# Designing a nanobody against an NADPH-dependent FMN reductase

The target is an NADPH-dependent FMN reductase from Gammaproteobacteria.

Target sequence: MKKANVVCISGSLRSHSNSQAILNSVIELLPANTSAWQLSIGDYPLYNVDEEQALVPHSVQNDRDRISASDAVIIVTAEYNHGIPGALKNALDWYSRPVHQSCMKDKPVFFITQSSGALGGVRAQHHLRENLASMLCILPPLAEIAVTHVETKISNSRLVDSASLSFISHQLNEFLLITQQVMHV

Starting nanobody, numbered sequentially along its chain: QVQLVESGGGLVQAGGSLRLSCAASGRTSSIYTSGWFRQAPGKEREFVAVVLWADGSTDYAHSVKGRFTISRDNAKNTVYLQMNSLKPEDTAVYYCAVRPKDGNFISPRYWGQGTQVTVSS

A model of the two together, with the target as the first chain:
Amino acid sequence: MKKANVVCISGSLRSHSNSQAILNSVIELLPANTSAWQLSIGDYPLYNVDEEQALVPHSVQNDRDRISASDAVIIVTAEYNHGIPGALKNALDWYSRPVHQSCMKDKPVFFITQSSGALGGVRAQHHLRENLASMLCILPPLAEIAVTHVETKISNSRLVDSASLSFISHQLNEFLLITQQVMHV
Amino acid sequence: QVQLVESGGGLVQAGGSLRLSCAASGRTSSIYTSGWFRQAPGKEREFVAVVLWADGSTDYAHSVKGRFTISRDNAKNTVYLQMNSLKPEDTAVYYCAVRPKDGNFISPRYWGQGTQVTVSS
């Protein structure tokens, strides 16, 4: 496998979130020669066009640069209030600029939603897919990954459910293969 | 750069036990995860066990769950694999693996040299 680097985002700010636990497991599923950079989105100011036009916050600009240099982005998120969490939406608003010339343009994105309920964050799935498509991300045709009843599948800081891990591992490997083929066009 | 030194391999009869150790040394990087992989002749290297250094949480391959236990000693930067109820199909070269962490950066996996485990029937 070729050397790669990915940027990782948890959509929850809690230190012991279910999204972070799933992300920890996803990072261990990455190929041995792949590195990961986990972004910290909690300290971004709310998106404001005045600040973007004047002086983009240093943390935002650094993270835009990390995304630009990366081979792919991995997102794991909860569903809050029938959508993606506000902190994640705010981060995506910052990353979406400049319009059609952003760090997300042509970026392959792999994402997982999770919830305590039987739907696994399917509304957040649709919300996130719309946002990523509008930013011209590459969204390979993979099965949706929505982790249902998530608390029963987490132990400490890891996803431990065998069926979920096997499914995610398969989808992740397919994503990485497609991403390598696209990058060689 | 992280240097990994494995020990504890050897020949054991089926039903027996072995304990592998892997000491990590080198420059100041924090450890994100430590783990064990194994490779039997003619097969691909496969996952065995992993521990997350932040809180000690673990995961195991299905084939070893209940028989193998991974543990860590933060003070010695050492990870252990206690292998109980060994079977001939556990015969392999066992590799220690570490992902260092530097701030937000999680490195590619570093590998040890491998230690042979042979389980006779």
């Amino acid at each position: 496998m070729k050397k790669a680097n990915v940027v990782c985002i948890s959509g929850s700010l809690r230190s012991h979130s279910n999204s972070q636990a799933i992300l920890n497991s996803v990072i261990e599923l990455l190929p041995a020669n792949t590195s990961a950079w986990q972004l910290s989105i909690g300290d971004y100011p709310l998106y404001n066009v005045d600040e973007e036009q004047a002086l983009v916050p240093h943390s935002v600009q650094n993270d835009r640069d990390r995304i630009s240099a990366s081979d792919a982005v991995i997102i794991v998120t909860a569903e809050y209030n029938h959508g993606i969490p506000g902190a994640l939406k705010n981060a995506l608003d910052w990353y979406s600029r400049p319009v059609h010339q952003s760090c997300m343009k042509d970026k392959p994105v792999f994402f997982i939603t999770q919830s305590s309920g039987a739907l696994g964050g399917v509304r957040a799935q649709h919300h996130l897919r719309e946002n990523l498509a509008s930013m011209l991300c590459i969204l390979p045709p993979l099965a949706e990954i929505a982790v249902t009843h998530v608390e029963t599948k987490i132990s400490n800081s890891r996803l431990v459910d065998s069926a979920s891990l096997s499914f995610i591992s398969h989808q992740l490997n397919e994503f990485l293969l497609i991403t390598q083929q696209v990058m060689h066009v | 750069q992280v240097q990994l030194v494995e020990s504890g391999g050897g020949l054991v009869q089926a039903g027996g036990s072995l304990r592998l150790s892997c000491a990590a040394s080198g420059r100041t990087s924090s450890i994100y995860t430590s783990g064990w992989f194994r490779q039997a002749p003619g097969k691909e290297r496969e996952f065995v066990a992993v521990v997350l250094w932040a809180d000690g949480s673990t995961d195991y391959a299905h084939s070893v769950k209940g028989r193998f236990t991974i543990s860590r000693d933060n003070a010695k930067n050492t990870v252990y694999l206690q292998m109980n109820s060994l079977k001939p199909e556990d015969t392999a070269v066992y590799y220690c693996a570490v992902r260092p962490k530097d701030g937000n950066f999680i490195s590619p996996r570093y590998w040890g040299q491998g230690t042979q485990v042979t389980v006779s029937s």

Every structure and binding effect described here is a computational prediction, and none comes from experiment.

## 1. Tyrosine 32 to lysine

In the nanobody's CDR1, Tyr32 hydrogen-bonds to Asn24 and rests against Ile27, both on a target helix. What happens when lysine takes its place?

The candidate ranks lower than its parent, the best design so far, and has no reliable modelled pose. A flexible, charged chain may be a poor substitute for an aromatic ring here.

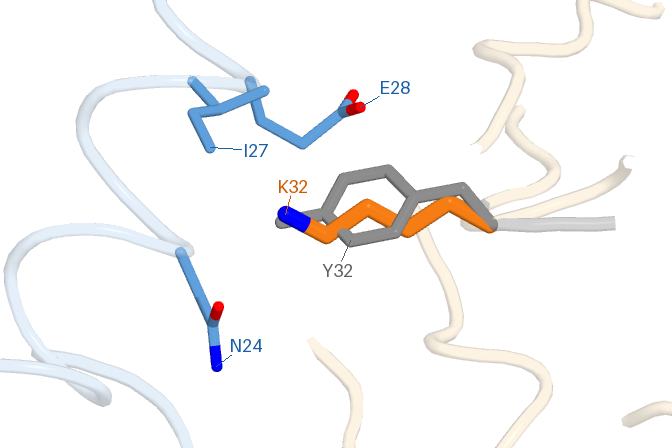
Tyrosine 32 to lysine, overlaid on the parent's pose near target Asn24, Ile27 and Glu28, with the old side chain gray, the new one orange and target residues blue. Here and below, any dashes link polar atoms that lie close in one sampled model; the discussion ignores those that don't recur across predictions.

## 2. Asparagine 104 to tyrosine

Asn104 in CDR3 lies against the target's Trp37 and makes a backbone hydrogen bond with its Gln38. Does an aromatic ring suit this spot?

The predicted effect is strongly negative, and the binding position becomes uncertain. The bulky ring may disturb the loop's pairing with the target strand.

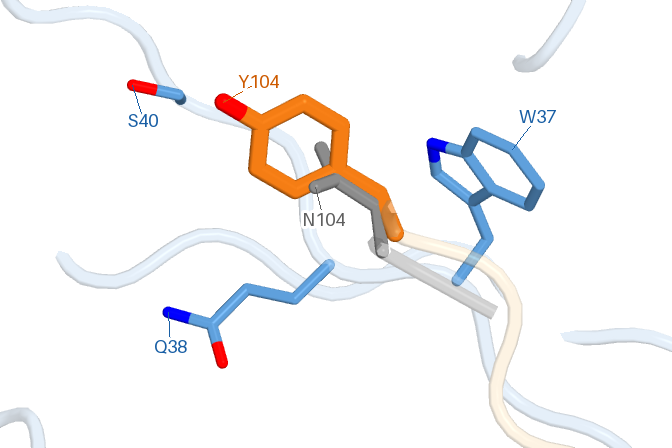
Asparagine 104 to tyrosine, with target Trp37, Gln38 and Ser40.

## 3. Substitutions at 32, 52, 59 and 108

This candidate combines tyrosine 32 to lysine, leucine 52 to glutamate, aspartate 59 to phenylalanine and proline 108 to leucine. Besides Tyr32's helix contacts, CDR2's Leu52 touches target Ser157, Asp59 grazes target Arg158 and Leu165, and CDR3's Pro108 sits against target Asn33 and Ser35. How does the set fare?

It ranks far lower, without a dependable pose. Lys32 is already unfavorable alone, but the other substitutions' shares cannot be separated.

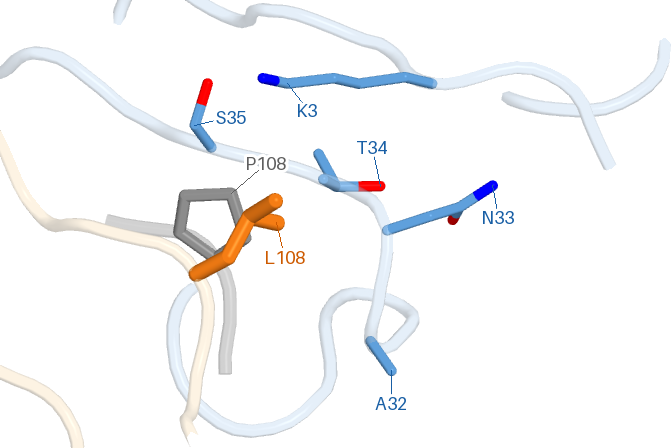
Proline 108 to leucine, with target Lys3, Ala32, Asn33, Thr34 and Ser35.

## 4. Arginine 99 to alanine

Arg99 in CDR3 hydrogen-bonds to the target backbone at Leu30, Pro31 and Thr34. What does trimming it to a methyl group do?

The result is a much poorer predicted binder, with no clear placement on the target. Alanine has neither arginine's reach nor its side-chain hydrogen-bond donors, so an anchor on this target loop is probably lost.

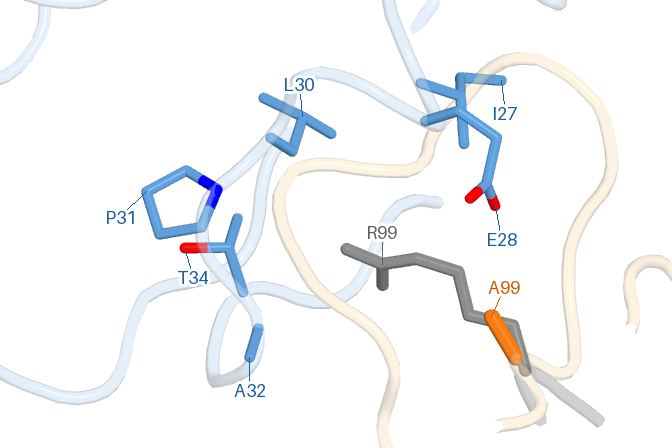
Arginine 99 to alanine, overlaid on the parent's pose, with target Ile27, Glu28, Leu30, Pro31, Ala32 and Thr34.

## 5. Threonine 33 to lysine

Thr33 in CDR1 touches and hydrogen-bonds to the target's Glu28. How does a positive charge fare beside that acid?

The candidate ranks far worse, and its pose is unresolved. Opposite charges alone are evidently insufficient. Lysine may be too long for the space, or may crowd the nanobody's Arg109, which already pairs with Glu28.

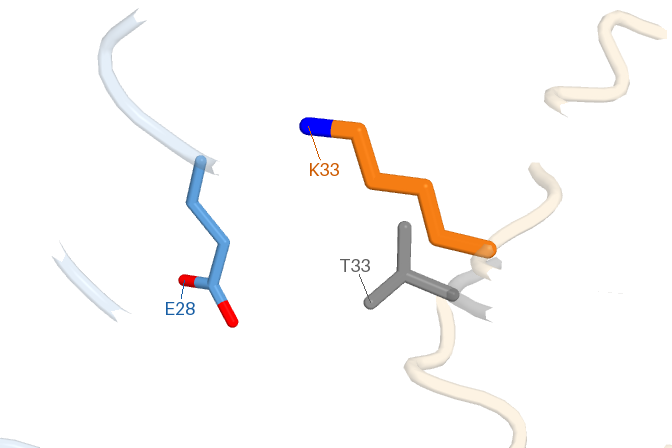
Threonine 33 to lysine, with target Glu28.

## 6. Serine 34 to alanine

Ser34 in CDR1 has no consistent contact with the target. Does removing its hydroxyl matter?

This candidate ranks higher and becomes the parent. Ala34 has no consistent target contact either, so the interface does not explain the gain. An effect on the nanobody's own packing is possible.

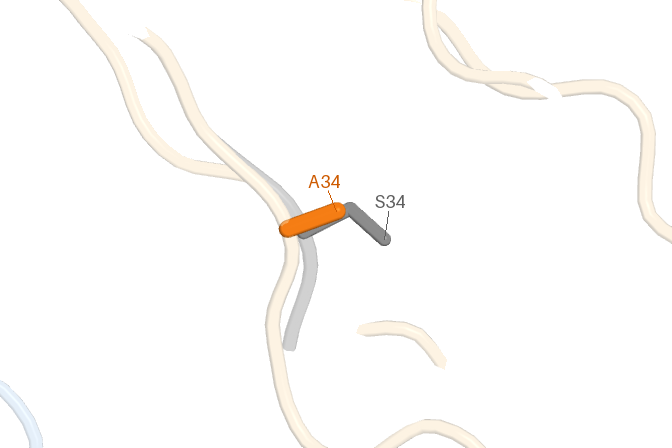
Serine 34 to alanine, with no target residue close enough to draw.

## 7. Substitutions at 32, 105, 106 and 109

Here tyrosine 32 to arginine joins three CDR3 substitutions: phenylalanine 105 to tyrosine, isoleucine 106 to valine and arginine 109 to tyrosine. On the target, Tyr32 meets Asn24 and Ile27, and Phe105 covers Ser35 and Trp37. Ile106 touches Ile27 and Ala36, pairing with the latter's backbone. Arg109 forms a salt bridge with Glu28, hydrogen-bonds to its backbone, and both touches and backbone-pairs with Ala32. What comes of changing all four?

The combination is predicted to bind much more weakly, and no trustworthy pose emerges. This result alone cannot single out any one substitution.

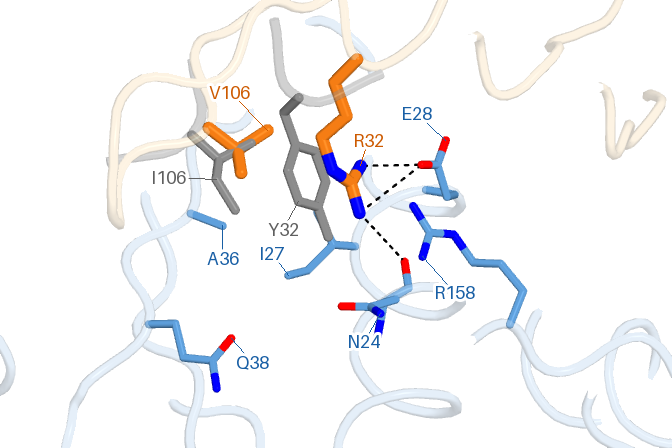
Isoleucine 106 to valine and tyrosine 32 to arginine, with target Asn24, Ile27, Glu28, Ala36, Gln38 and Arg158.

## 8. Phenylalanine 105 to isoleucine

The nanobody's Phe105 lies across Ser35 and Trp37 on the target strand. Can a branched hydrophobic side chain do the same job?

The candidate ranks worse. Ile105 still meets Trp37 but loses Ser35, suggesting that a broad, flat ring covers this surface more fully.

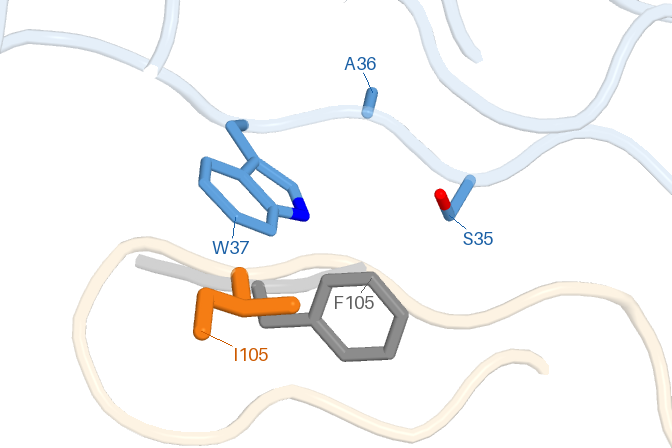
Phenylalanine 105 to isoleucine, with target Ser35, Ala36 and Trp37.

## 9. Substitutions at 52, 55, 104 and 109

The substitutions are leucine 52 to aspartate, aspartate 55 to threonine, asparagine 104 to tyrosine and arginine 109 to glutamine. In this parent, Leu52 only brushes target Asn24, Ser157 and Arg158, while CDR2's Asp55 hydrogen-bonds to Ser157. Asn104 engages the target's Trp37 and Gln38, and Arg109 its Glu28 and Ala32. Where does this candidate land?

It ranks far lower and cannot be placed with confidence. Tyr104, strongly unfavorable by itself, could account for that, leaving the other three effects unknown.

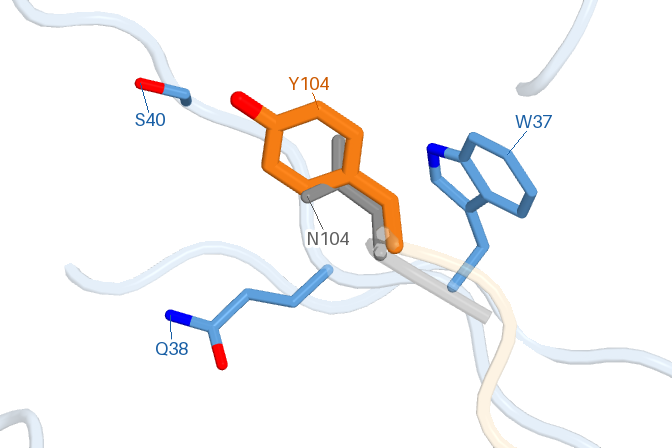
Asparagine 104 to tyrosine, with target Trp37, Gln38 and Ser40.

## 10. Substitutions at 32, 52, 57 and 104

This set comprises tyrosine 32 to isoleucine, leucine 52 to phenylalanine, serine 57 to tyrosine and asparagine 104 to proline. Tyr32 and Asn104 hold the target helix and strand respectively, Leu52 makes only glancing contacts, and CDR2's Ser57 touches target Asn156. What does a more hydrophobic surface bring?

The predicted effect is negative. Ile32 has no lasting target contact, while Phe52 meets the target's Glu28 and Arg158, and Tyr57 also meets Arg158. Pro104 keeps the Trp37 contact and backbone pairing with Gln38, but lacks asparagine's additional hydrogen bond to that backbone.

Elsewhere, the nanobody's Asp55 trades target Ser157 for a salt bridge with Arg158, and Pro108 gains target Thr34. The losses may outweigh the gains, though no substitution is isolated.

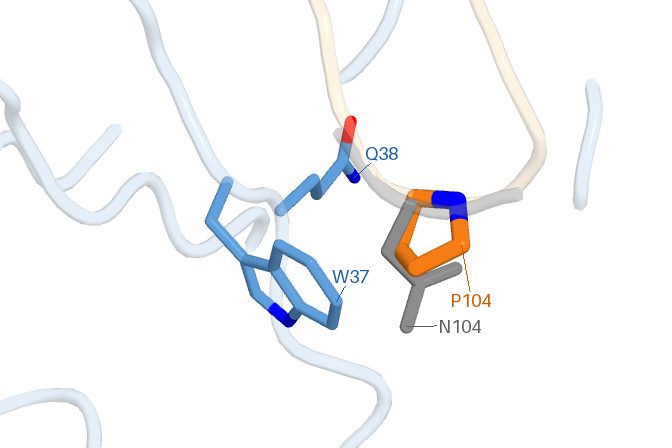
Asparagine 104 to proline, with target Trp37 and Gln38.

## 11. Tyrosine 32 to arginine

The parent's Tyr32 still engages target Asn24 and Ile27, with Glu28 nearby. How does arginine compare as the only substitution?

It gives a poorer predicted binder, even though Arg32 retains both contacts and adds a salt bridge with Glu28. The contacts do not explain the drop. Together with the lysine result, it suggests that the ring's shape or rigidity matters more than added charge.

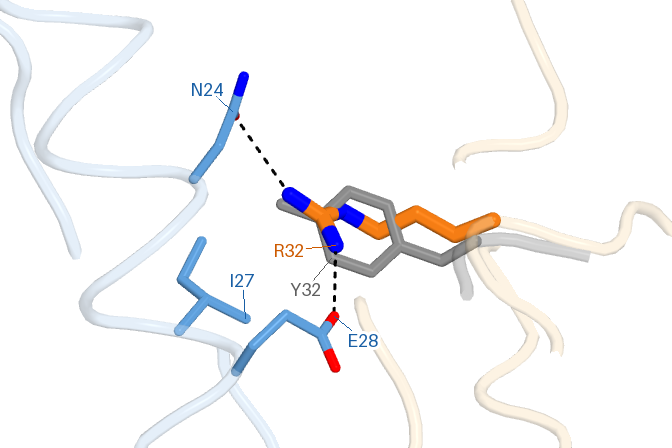
Tyrosine 32 to arginine, with target Asn24, Ile27 and Glu28.

## 12. Isoleucine 106 to lysine

The nanobody's Ile106 nestles against target Ile27 and Ala36 and hydrogen-bonds to Ala36 through its backbone. What does a charged side chain do here?

The candidate is predicted to bind far more weakly, with no settled pose. Burying a charge against this nonpolar patch is probably costly.

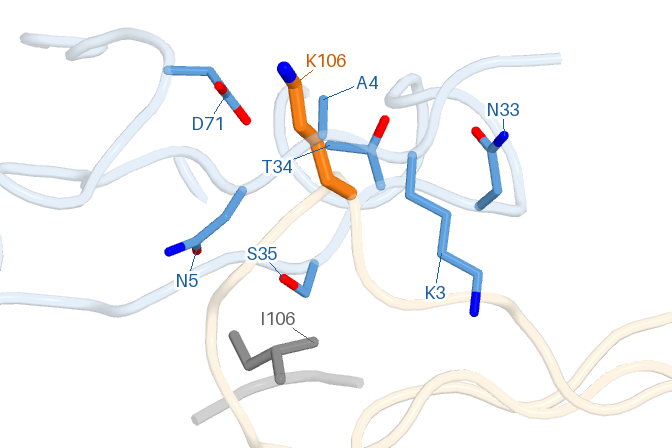
Isoleucine 106 to lysine, overlaid on the parent's pose, with target Lys3, Ala4, Asn5, Asn33, Thr34, Ser35 and Asp71.

## 13. Phenylalanine 105 to tyrosine

The parent's Phe105 spans target Ser35 and Trp37. What difference does a hydroxyl on the ring make?

The candidate ranks better and takes over as parent, carrying Ala34 and Tyr105. Tyrosine preserves both contacts, consistent with a preference for an aromatic ring. No new hydrogen bond to the target appears, so the contacts leave the gain unexplained.

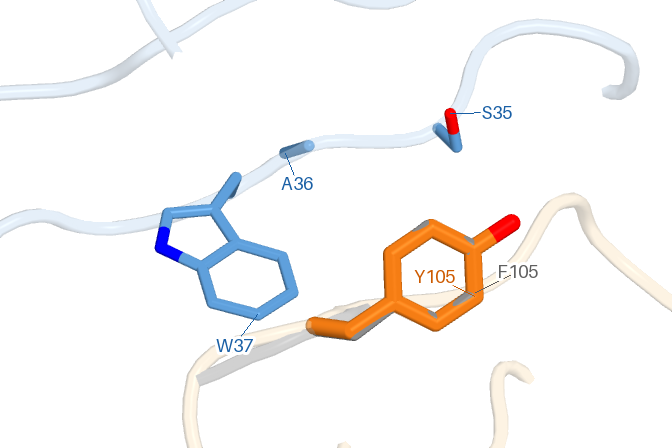
Phenylalanine 105 to tyrosine, with target Ser35, Ala36 and Trp37.

## 14. Glycine 56 to aspartate

Gly56 in CDR2 makes no regular contact with the target. Does an acidic side chain change anything?

The ranking is about the same, and the parent keeps its glycine. Asp56 finds no regular target partner either, which probably explains the neutral result.

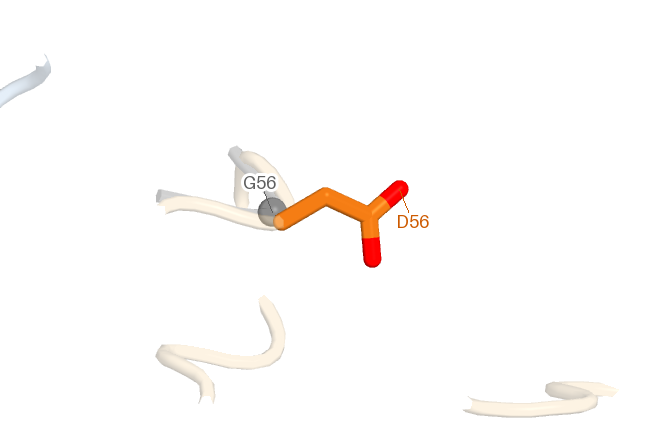
Glycine 56 to aspartate, with no target residue close enough to draw.

## 15. Aspartate 55 to glutamine

The nanobody's Asp55 hydrogen-bonds to Ser157 in a target loop. How does a longer, neutral polar group fare?

This candidate ranks far worse, and its placement is in doubt. Glutamine can also form hydrogen bonds, so aspartate's short reach or its negative charge near target Arg158 may be what counts.

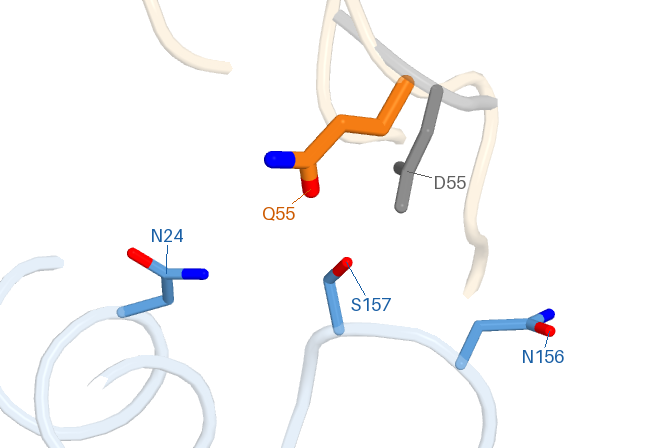
Aspartate 55 to glutamine, overlaid on the parent's pose, with target Asn24, Asn156 and Ser157.

## 16. Substitutions at 33, 52, 106 and 109

This candidate combines threonine 33 to leucine, leucine 52 to arginine, isoleucine 106 to valine and arginine 109 to tyrosine. Thr33 and Arg109 both hydrogen-bond to target Glu28, with Arg109 also supplying a salt bridge and engaging Ala32. Leu52 skims the target, and Ile106 sits on its Ile27 and Ala36. What is the net effect?

The candidate ranks higher and becomes the parent. Leu33 rests against Glu28 without a hydrogen bond. Arg52 touches Glu28 and takes over the salt bridge, though it also presses against the target's like-charged Arg158. Val106 keeps the Ile27 contact and backbone bond to Ala36, and Tyr109 keeps both interactions with Ala32.

The nanobody's Asp55 gains a salt bridge with target Arg158, and Arg99 gains a hydrogen bond to the target's Ala32 backbone. Tyr32 loses its helix contacts, and Val50 loses target Glu28. The rearranged charge pairs may explain the improvement, but the credit belongs to the set.

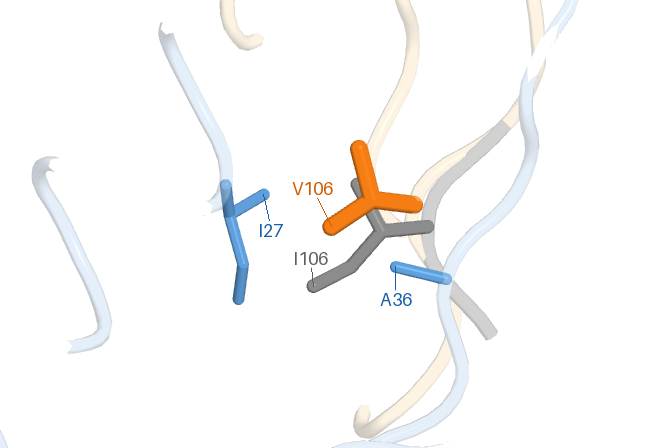
Isoleucine 106 to valine, with target Ile27 and Ala36.

## What the predictions favor

The best design is candidate 16, which ranks far higher than the start and has a confidently predicted interface. It carries Leu33, Ala34, Arg52, Tyr105, Val106 and Tyr109.

Its sequence is: QVQLVESGGGLVQAGGSLRLSCAASGRTSSIYLAGWFRQAPGKEREFVAVVRWADGSTDYAHSVKGRFTISRDNAKNTVYLQMNSLKPEDTAVYYCAVRPKDGNYVSPYYWGQGTQVTVSS

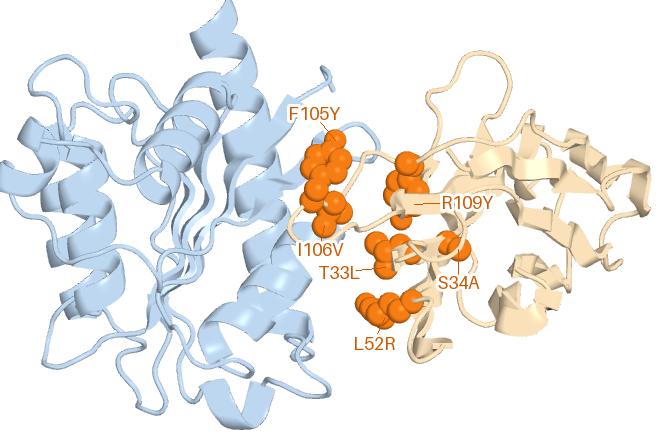
The final complex, with the target pale blue, the nanobody pale orange and side chains that differ from the start as orange spheres.

The predictions favor a CDR3 that pairs with the target's backbone at Ala32, Ala36 and Gln38, with the nanobody's Arg99 anchoring the backbone of the neighboring target loop. Binder position 105 suits an aromatic ring, preferably tyrosine, over target Ser35 and Trp37. Position 106 suits a branched hydrophobic residue against target Ile27, and position 104 a compact one such as asparagine.

The target's Glu28 has a positively charged partner in both the starting and best designs, supplied first from binder position 109 and then from 52. Asp55 is favored beside target Ser157 and Arg158. Alanine is preferred to serine at binder position 34, and tyrosine to either basic residue tried at 32, although neither position contacts the target steadily in the best design.

The substitutions to avoid, by these predictions, are lysine at 32, 33 or 106, arginine at 32, glutamine at 55, alanine at 99, tyrosine at 104 and isoleucine at 105.